# Mutations in a helical minibinder against a Nitrospirota phosphoesterase

The target is a phosphoesterase from Nitrospirota, or possibly one domain of it.

Target sequence: MLVGVISDSHDNMDNLRRAVTVFNRRGVSKVFHAGDFTSGFTFRVLKDLEAEFTGIFGNNDGDIYLLNKRSGGRIFKQPYEFVLDGKKAVMIHEHFLVKALTNSGLYDIVIFGHTHTVHNEKTGGTLALNPGELCGWLHGSSTAAVLDTDSLDTEIIRLD

The site centres on a hydrophobic patch formed by target Phe96, Leu97, Ala100, Leu101 and Leu106, in and around a helix. Lys99, Asn103 and Ser104 border it, and neighbouring loops supply Lys77, Gln78, Pro79 and Glu94. The 86-residue binder meets this surface with helices 1 and 3.

Starting binder: MSEAEKAKKEQQYKFAEQGLASLAGILSKLSKKAKSEGLEEAYADVFDTASKKANAASQAIKDRDVEKAFSLILQIQSMVLELENQ

Predicted starting complex, target first:
Amino acid sequence: MLVGVISDSHDNMDNLRRAVTVFNRRGVSKVFHAGDFTSGFTFRVLKDLEAEFTGIFGNNDGDIYLLNKRSGGRIFKQPYEFVLDGKKAVMIHEHFLVKALTNSGLYDIVIFGHTHTVHNEKTGGTLALNPGELCGWLHGSSTAAVLDTDSLDTEIIRLD
Amino acid sequence: MSEAEKAKKEQQYKFAEQGLASLAGILSKLSKKAKSEGLEEAYADVFDTASKKANAASQAIKDRDVEKAFSLILQIQSMVLELENQ
Repeated sequence: MLVGVISDSHDNMDNLRRAVTVFNRRGVSKVFHAGDFTSGFTFRVLKDLEAEFTGIFGNNDGDIYLLNKRSGGRIFKQPYEFVLDGKKAVMIHEHFLVKALTNSGLYDIVIFGHTHTVHNEKTGGTLALNPGELCGWLHGSSTAAVLDTDSLDTEIIRLD
Repeated sequence: MSEAEKAKKEQQYKFAEQGLASLAGILSKLSKKAKSEGLEEAYADVFDTASKKANAASQAIKDRDVEKAFSLILQIQSMVLELENQ
């Protein structure tokens, strides 16, 4: 199946809308957000996703109440472990455990954010994926990812 | 078990040790911060629990129990994040 992955939107509503438009056009089944939304008002845009949404709280997500209310409880505490198309996955925001998790033999997919830098690397059959920053203001490029869960092939899409 | 499989497993344990060491370093910094702010007693149970879990994770790595080691490592990460949010 195709799934969308974004992170570090930081209230850039324009880039978030571009991501929603791309994901709906591509017909992704699920969208994951690896943290740092920042506000619950991002759901004025994210509500237009046709896909099922799952997110985690990042280090800058201070209004947990509004985020939880506006997402309908679809933003979880990290680490968030789940099964995606029969594959074991974990989503974390900060990067310092990614190498350990990727090499643990316990996961097929490790999704993270925080660094605002694209990471798309397979090690021993495990995908470590950071979709890059959606906001585009730290490194000057807004990106999102589309992941094929069958192959673990990942396309990085520039939004801006 | 082949030589390649043995090397892969040892690498798994090495990365688990590195991840645990990173968390232990963060806990040490948070403990020092709490002490300097007069909050050591308020968070004493959390720091004690995290320290016990870190010791258990270290032992699980020595025992080559990868699943137990990473379960404890992820629990410690959750505790670190709660402490950082104060």

All structures here are computed, and each outcome reflects a prediction about the interface rather than a measured affinity. Each mutant is made from, and compared with, the reference, meaning the best design so far.

## Gln12→Arg

Binder Gln12, in helix 1, rests against target Ser104. With arginine here, the design is predicted to bind better and becomes the reference. Arg12 touches the same serine, so the contacts do not explain the gain.

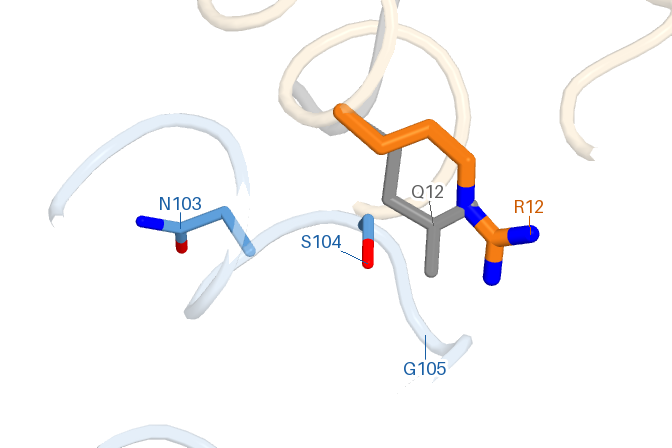
Gln12→Arg beside target Asn103, Ser104 and Gly105, with the old side chain gray, the new one orange and target residues blue. These views use one predicted model apiece and draw its polar contacts as dashes; the text follows the consensus of the predictions, so the two can differ.

## Phe15→Gly/Glu67→His

Phe15 in helix 1 lies across target Lys99, Ala100 and Asn103, while Glu67 in helix 3 grazes target Leu106. Predicted affinity is much lower, and the pair is dropped. His67 settles against Leu106 and binder Arg12 gains a hydrogen bond to the target backbone, but Gly15 only brushes Ala100. Lost packing and glycine's poor helix propensity are plausible causes, although neither mutation is tested alone.

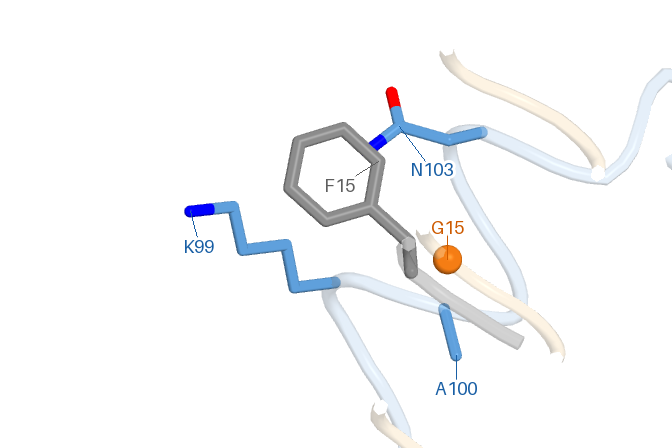
Phe15→Gly with target Lys99, Ala100 and Asn103.

## Leu74→Tyr

In helix 3, Leu74 contacts target Pro79 and Leu101. The tyrosine mutant is expected to be a weaker binder, so leucine stays. Tyr74 keeps both contacts and adds a hydrogen bond to target Tyr107, which may not repay the cost of fitting a larger, more polar group here.

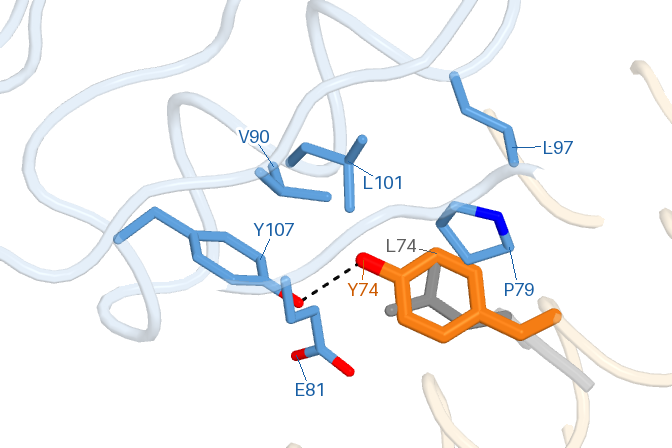
Leu74→Tyr among target residues including Pro79, Leu101 and Tyr107.

## Ser22→Met

Ser22 in helix 1 makes no consistent contact with the target at this stage. Methionine leaves predicted affinity about the same and is not kept. It reaches target Phe96, but the added contact may be too peripheral to matter.

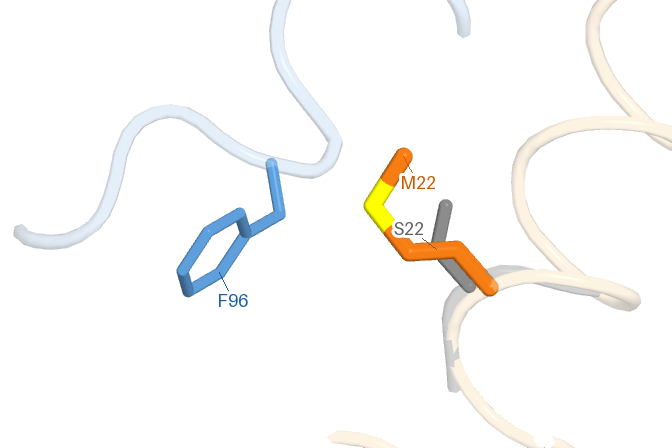
Ser22→Met beside target Phe96.

## Gln77→Tyr

Binder Gln77, in helix 3, leans on target Leu97. The mutant is expected to be a stronger binder and takes over as the reference. Tyr77 fits against target Gln78, Pro79, Ile92, Phe96 and Leu97, and hydrogen-bonds to Gln78 and Glu94, including the latter's backbone. Tyrosine probably suits this mixed surface because its ring covers nonpolar groups while its hydroxyl finds polar partners.

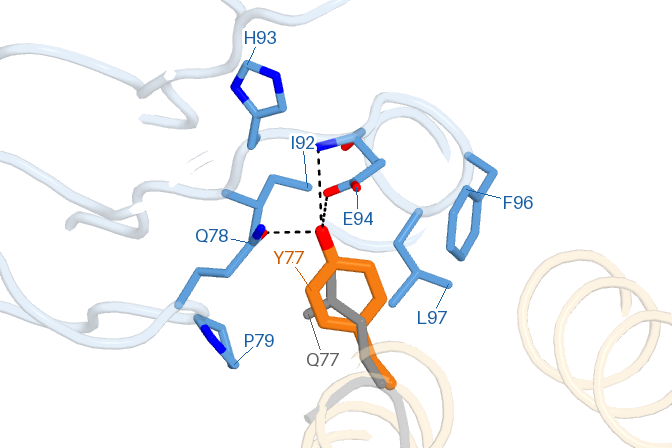
Gln77→Tyr among target residues including Gln78, Ile92, Glu94 and Leu97.

## Phe15→Tyr/Phe70→Ile

Binder Phe15 now touches target Lys99 and Asn103, and Phe70 in helix 3 covers target Ala100, Leu101, Ser104 and Leu106. Predicted affinity is higher, and both mutations carry forward. Tyr15 keeps its partners, and Ile70 loses only Leu101. Binder Glu67 also replaces Val66 against Leu106. The helices may seat more comfortably, but the contacts give no clear reason, and neither mutation can be credited separately.

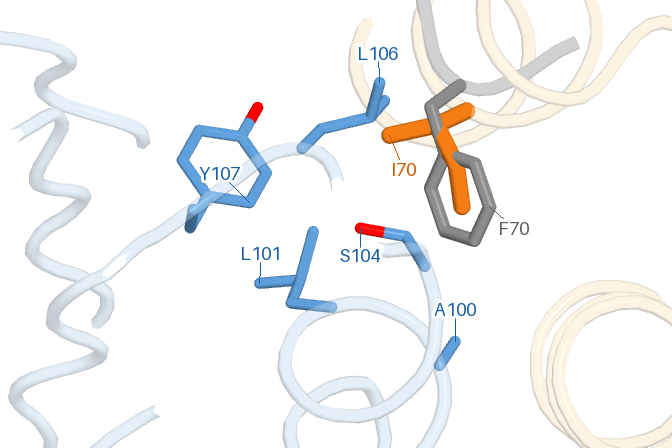
Phe70→Ile with target Ala100, Leu101, Ser104, Leu106 and Tyr107.

## Glu84→Met

Glu84, near the end of helix 3, sits close to another negative charge, target Glu94. The methionine mutant is predicted to bind far worse and is discarded. It cannot be placed reliably on the target, so no contacts are available to explain the loss. Removing an apparent repulsion does not necessarily help.

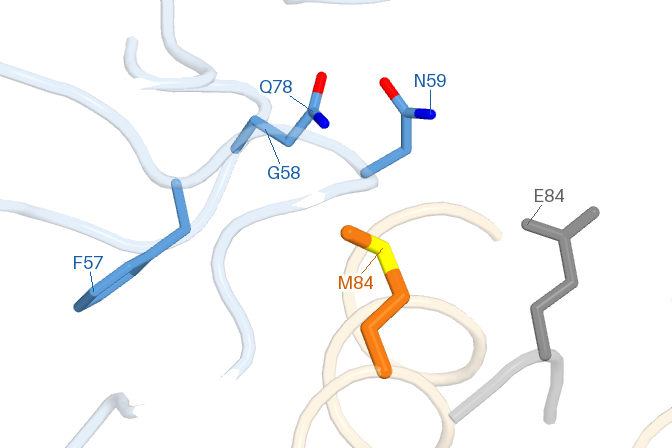
Glu84→Met laid onto the reference pose, near target Phe57, Gly58, Asn59 and Gln78.

## Ile70→Thr/Leu81→His

On helix 3, Ile70 meets target Ala100, Ser104 and Leu106, and Leu81 meets target Gln78. This mutant is predicted to bind about as well as the reference, which stands. Thr70 retains only Leu106, and His81 stays against Gln78. Both positions may tolerate polar residues, or the effects may cancel.

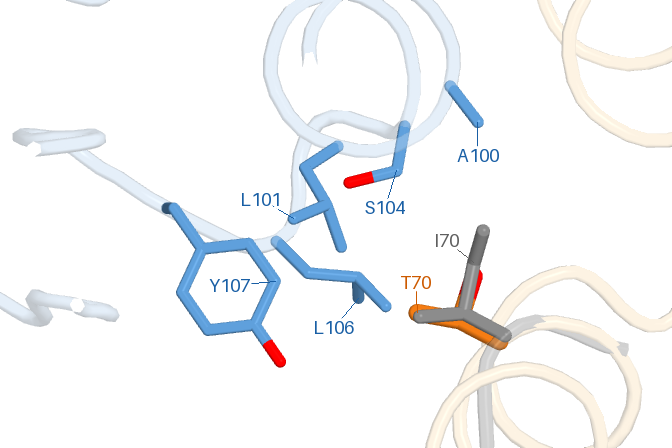
Ile70→Thr facing target residues including Ala100, Ser104 and Leu106.

## Lys9→Leu/Leu81→Asp

Lys9 in helix 1 has no regular target partner, while binder Leu81 rests on target Gln78. The double mutant is predicted to bind better and becomes the reference. Leu9 likewise lacks a partner, but Asp81 hydrogen-bonds to Gln78 despite lying near the like charge of target Glu94. Binder Arg12 now touches target Asn103 and hydrogen-bonds to the backbones of Asn103 and Ser104. These bonds may underlie the gain, though each mutation's share is unknown.

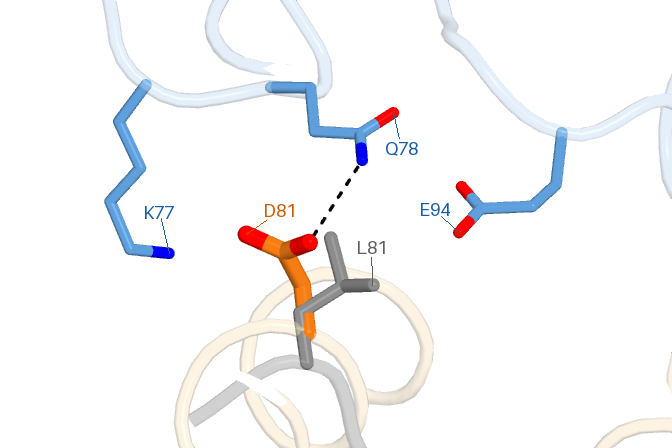
Leu81→Asp with target Lys77, Gln78 and Glu94.

## Tyr77→Glu

Binder Tyr77 hydrogen-bonds to target Gln78 and Glu94 and covers the nonpolar residues nearby. With glutamate, predicted affinity is far lower, so tyrosine remains. No dependable bound arrangement emerges, probably because the ring's packing is gone and a negative charge would face Glu94.

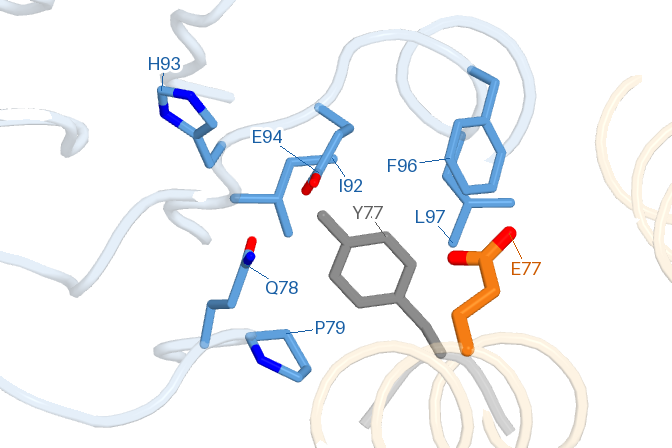
Tyr77→Glu laid onto the reference pose, near target Gln78, Glu94 and Leu97.

## Lys32→Arg/Ile73→Leu

Lys32 in helix 1 has no lasting target contact, and Ile73 in helix 3 touches target Leu97. Predicted affinity is essentially unchanged, and neither mutation is kept. Arg32 also finds no partner and Leu73 still meets Leu97, as befits conservative substitutions. Binder Ser22 and Leu23 lose contact with target Phe96 at no evident net cost.

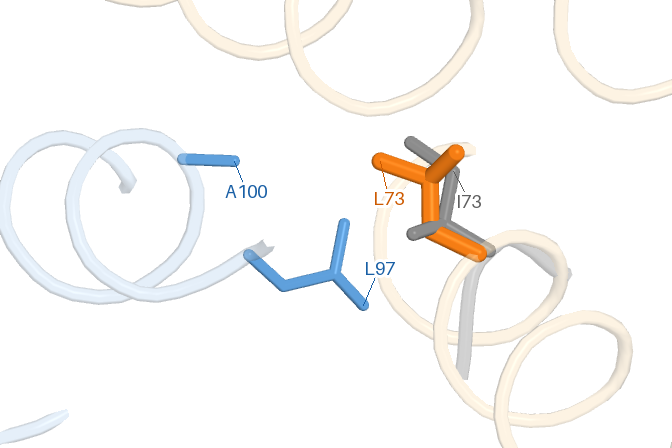
Ile73→Leu beside target Leu97 and Ala100.

## Ser22→Met in the current reference

Binder Ser22 now touches target Phe96 itself. The methionine mutant is again expected to bind about equally well, and serine is retained. Met22 contacts the same ring, suggesting that extra hydrophobic bulk adds little here.

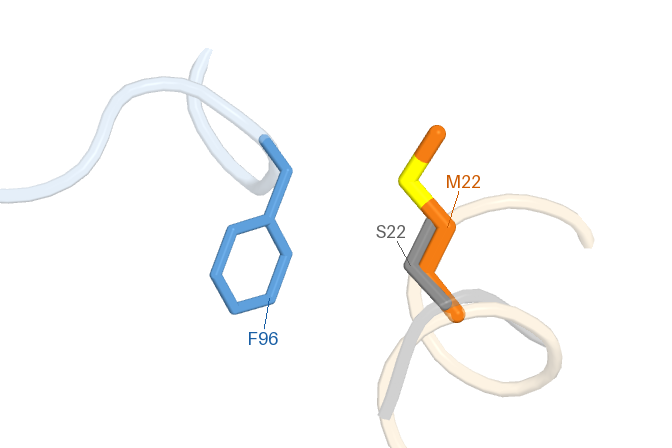
Ser22→Met next to target Phe96.

## Tyr15→Asn/Tyr77→Glu

Binder Tyr15 lies against target Lys99 and Asn103, and Tyr77 occupies the surface between target Gln78, Glu94 and Leu97. The mutant is expected to be a much weaker binder and is set aside. Its position on the target is uncertain. Tyr77→Glu alone has a similar effect, so this says little about Asn15.

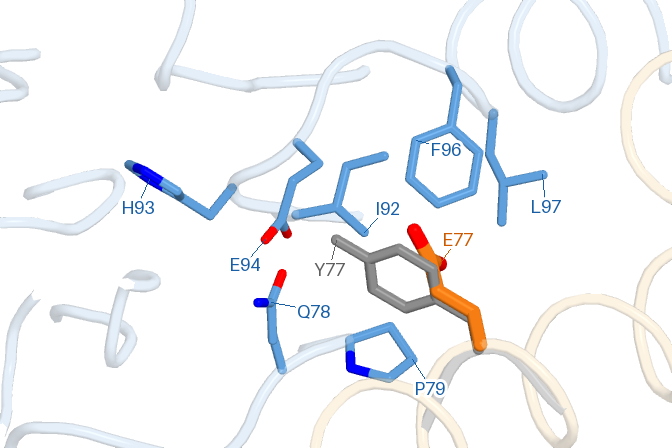
Tyr77→Glu from the double mutant, laid onto the reference pose near target Gln78, Glu94 and Leu97.

## Ser78→Ala

Binder Ser78, in helix 3, only skims target Lys77, Gln78 and Pro79. Alanine makes little difference to predicted affinity and is not adopted. It stays in faint contact with Gln78 and Pro79, so the serine hydroxyl appears dispensable.

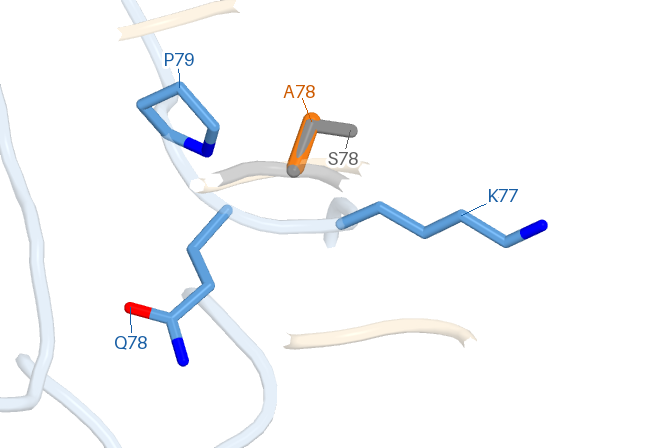
Ser78→Ala with target Lys77, Gln78 and Pro79.

## Asp81→Trp

Binder Asp81 touches and hydrogen-bonds to target Gln78. With tryptophan, the design is predicted to bind much worse, and aspartate stays. The binder adopts a different pose in which Trp81 has no stable target contact. Since leucine and histidine are both accommodated here, excess bulk is a likelier cause than the lost hydrogen bond alone.

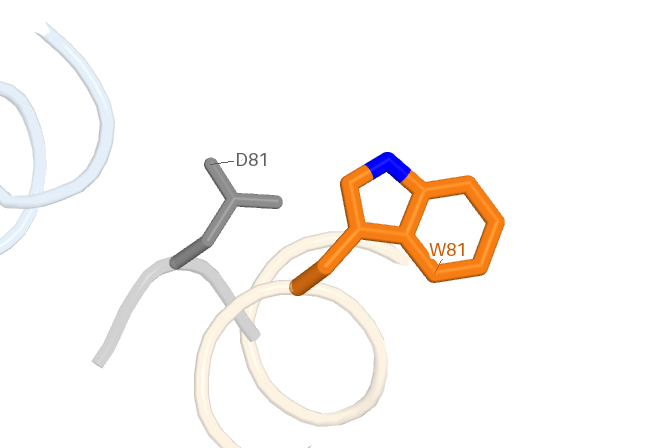
Asp81→Trp, with the reference binder laid onto the new pose and no target residue close enough to draw.

## Gln11→Tyr/Tyr15→Thr

In helix 1, Gln11 grazes target Asn103, while Tyr15 contacts target Lys99 and Asn103. Predicted affinity stays about level, and the reference is unchanged. Thr15 keeps only Lys99, while Tyr11 settles against Asn103. The new ring may compensate for the one removed a helical turn away.

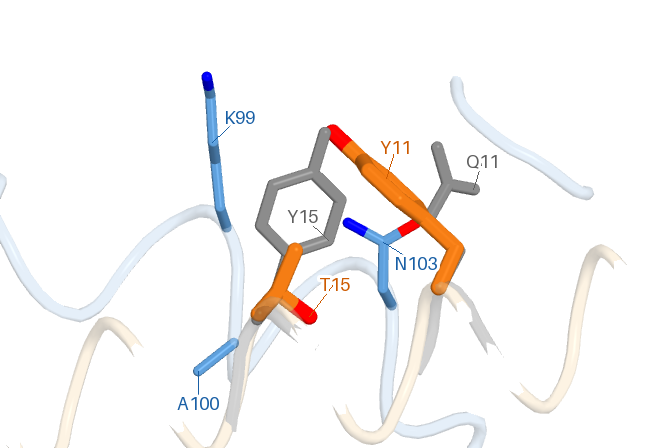
Gln11→Tyr/Tyr15→Thr with target Lys99, Ala100 and Asn103.

## Lys9→Leu/Gln12→Arg/Phe15→Tyr/Phe70→Ile/Gln77→Tyr/Leu81→Asp

The best design overall carries these six mutations. It is expected to be a much stronger binder than the starting design, and its interface is modelled with confidence.

Final binder: MSEAEKAKLEQRYKYAEQGLASLAGILSKLSKKAKSEGLEEAYADVFDTASKKANAASQAIKDRDVEKAISLILQIYSMVDELENQ

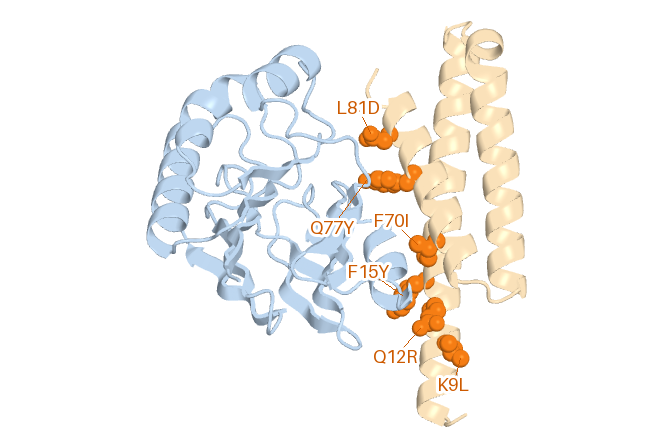
The final complex, with the target pale blue, the binder pale orange and side chains that differ from the start as orange spheres.

The predictions favor tyrosine at binder position 77 most clearly, where it combines hydrophobic packing with hydrogen bonds to target Gln78 and Glu94. Aliphatic binder residues Leu23, Ile26, Val66, Ile70, Ile73 and Leu74 cover the target's hydrophobic patch, although not all are tested. At the edges, the predictions favor Arg12 near the backbone of target Asn103 and Ser104, and a moderately sized residue at 81 facing target Gln78. The best design has aspartate there, introduced together with Leu9. They are also consistent with a need for packing against target Lys99 and Asn103, supplied by an aromatic residue at 15 or by Thr15 with Tyr11.

The changes predicted to weaken binding are glutamate at binder position 77, tryptophan at 81, tyrosine at 74, methionine in place of Glu84, and glycine at 15 paired with histidine at 67. Methionine at 22 and alanine at 78 offer no predicted advantage.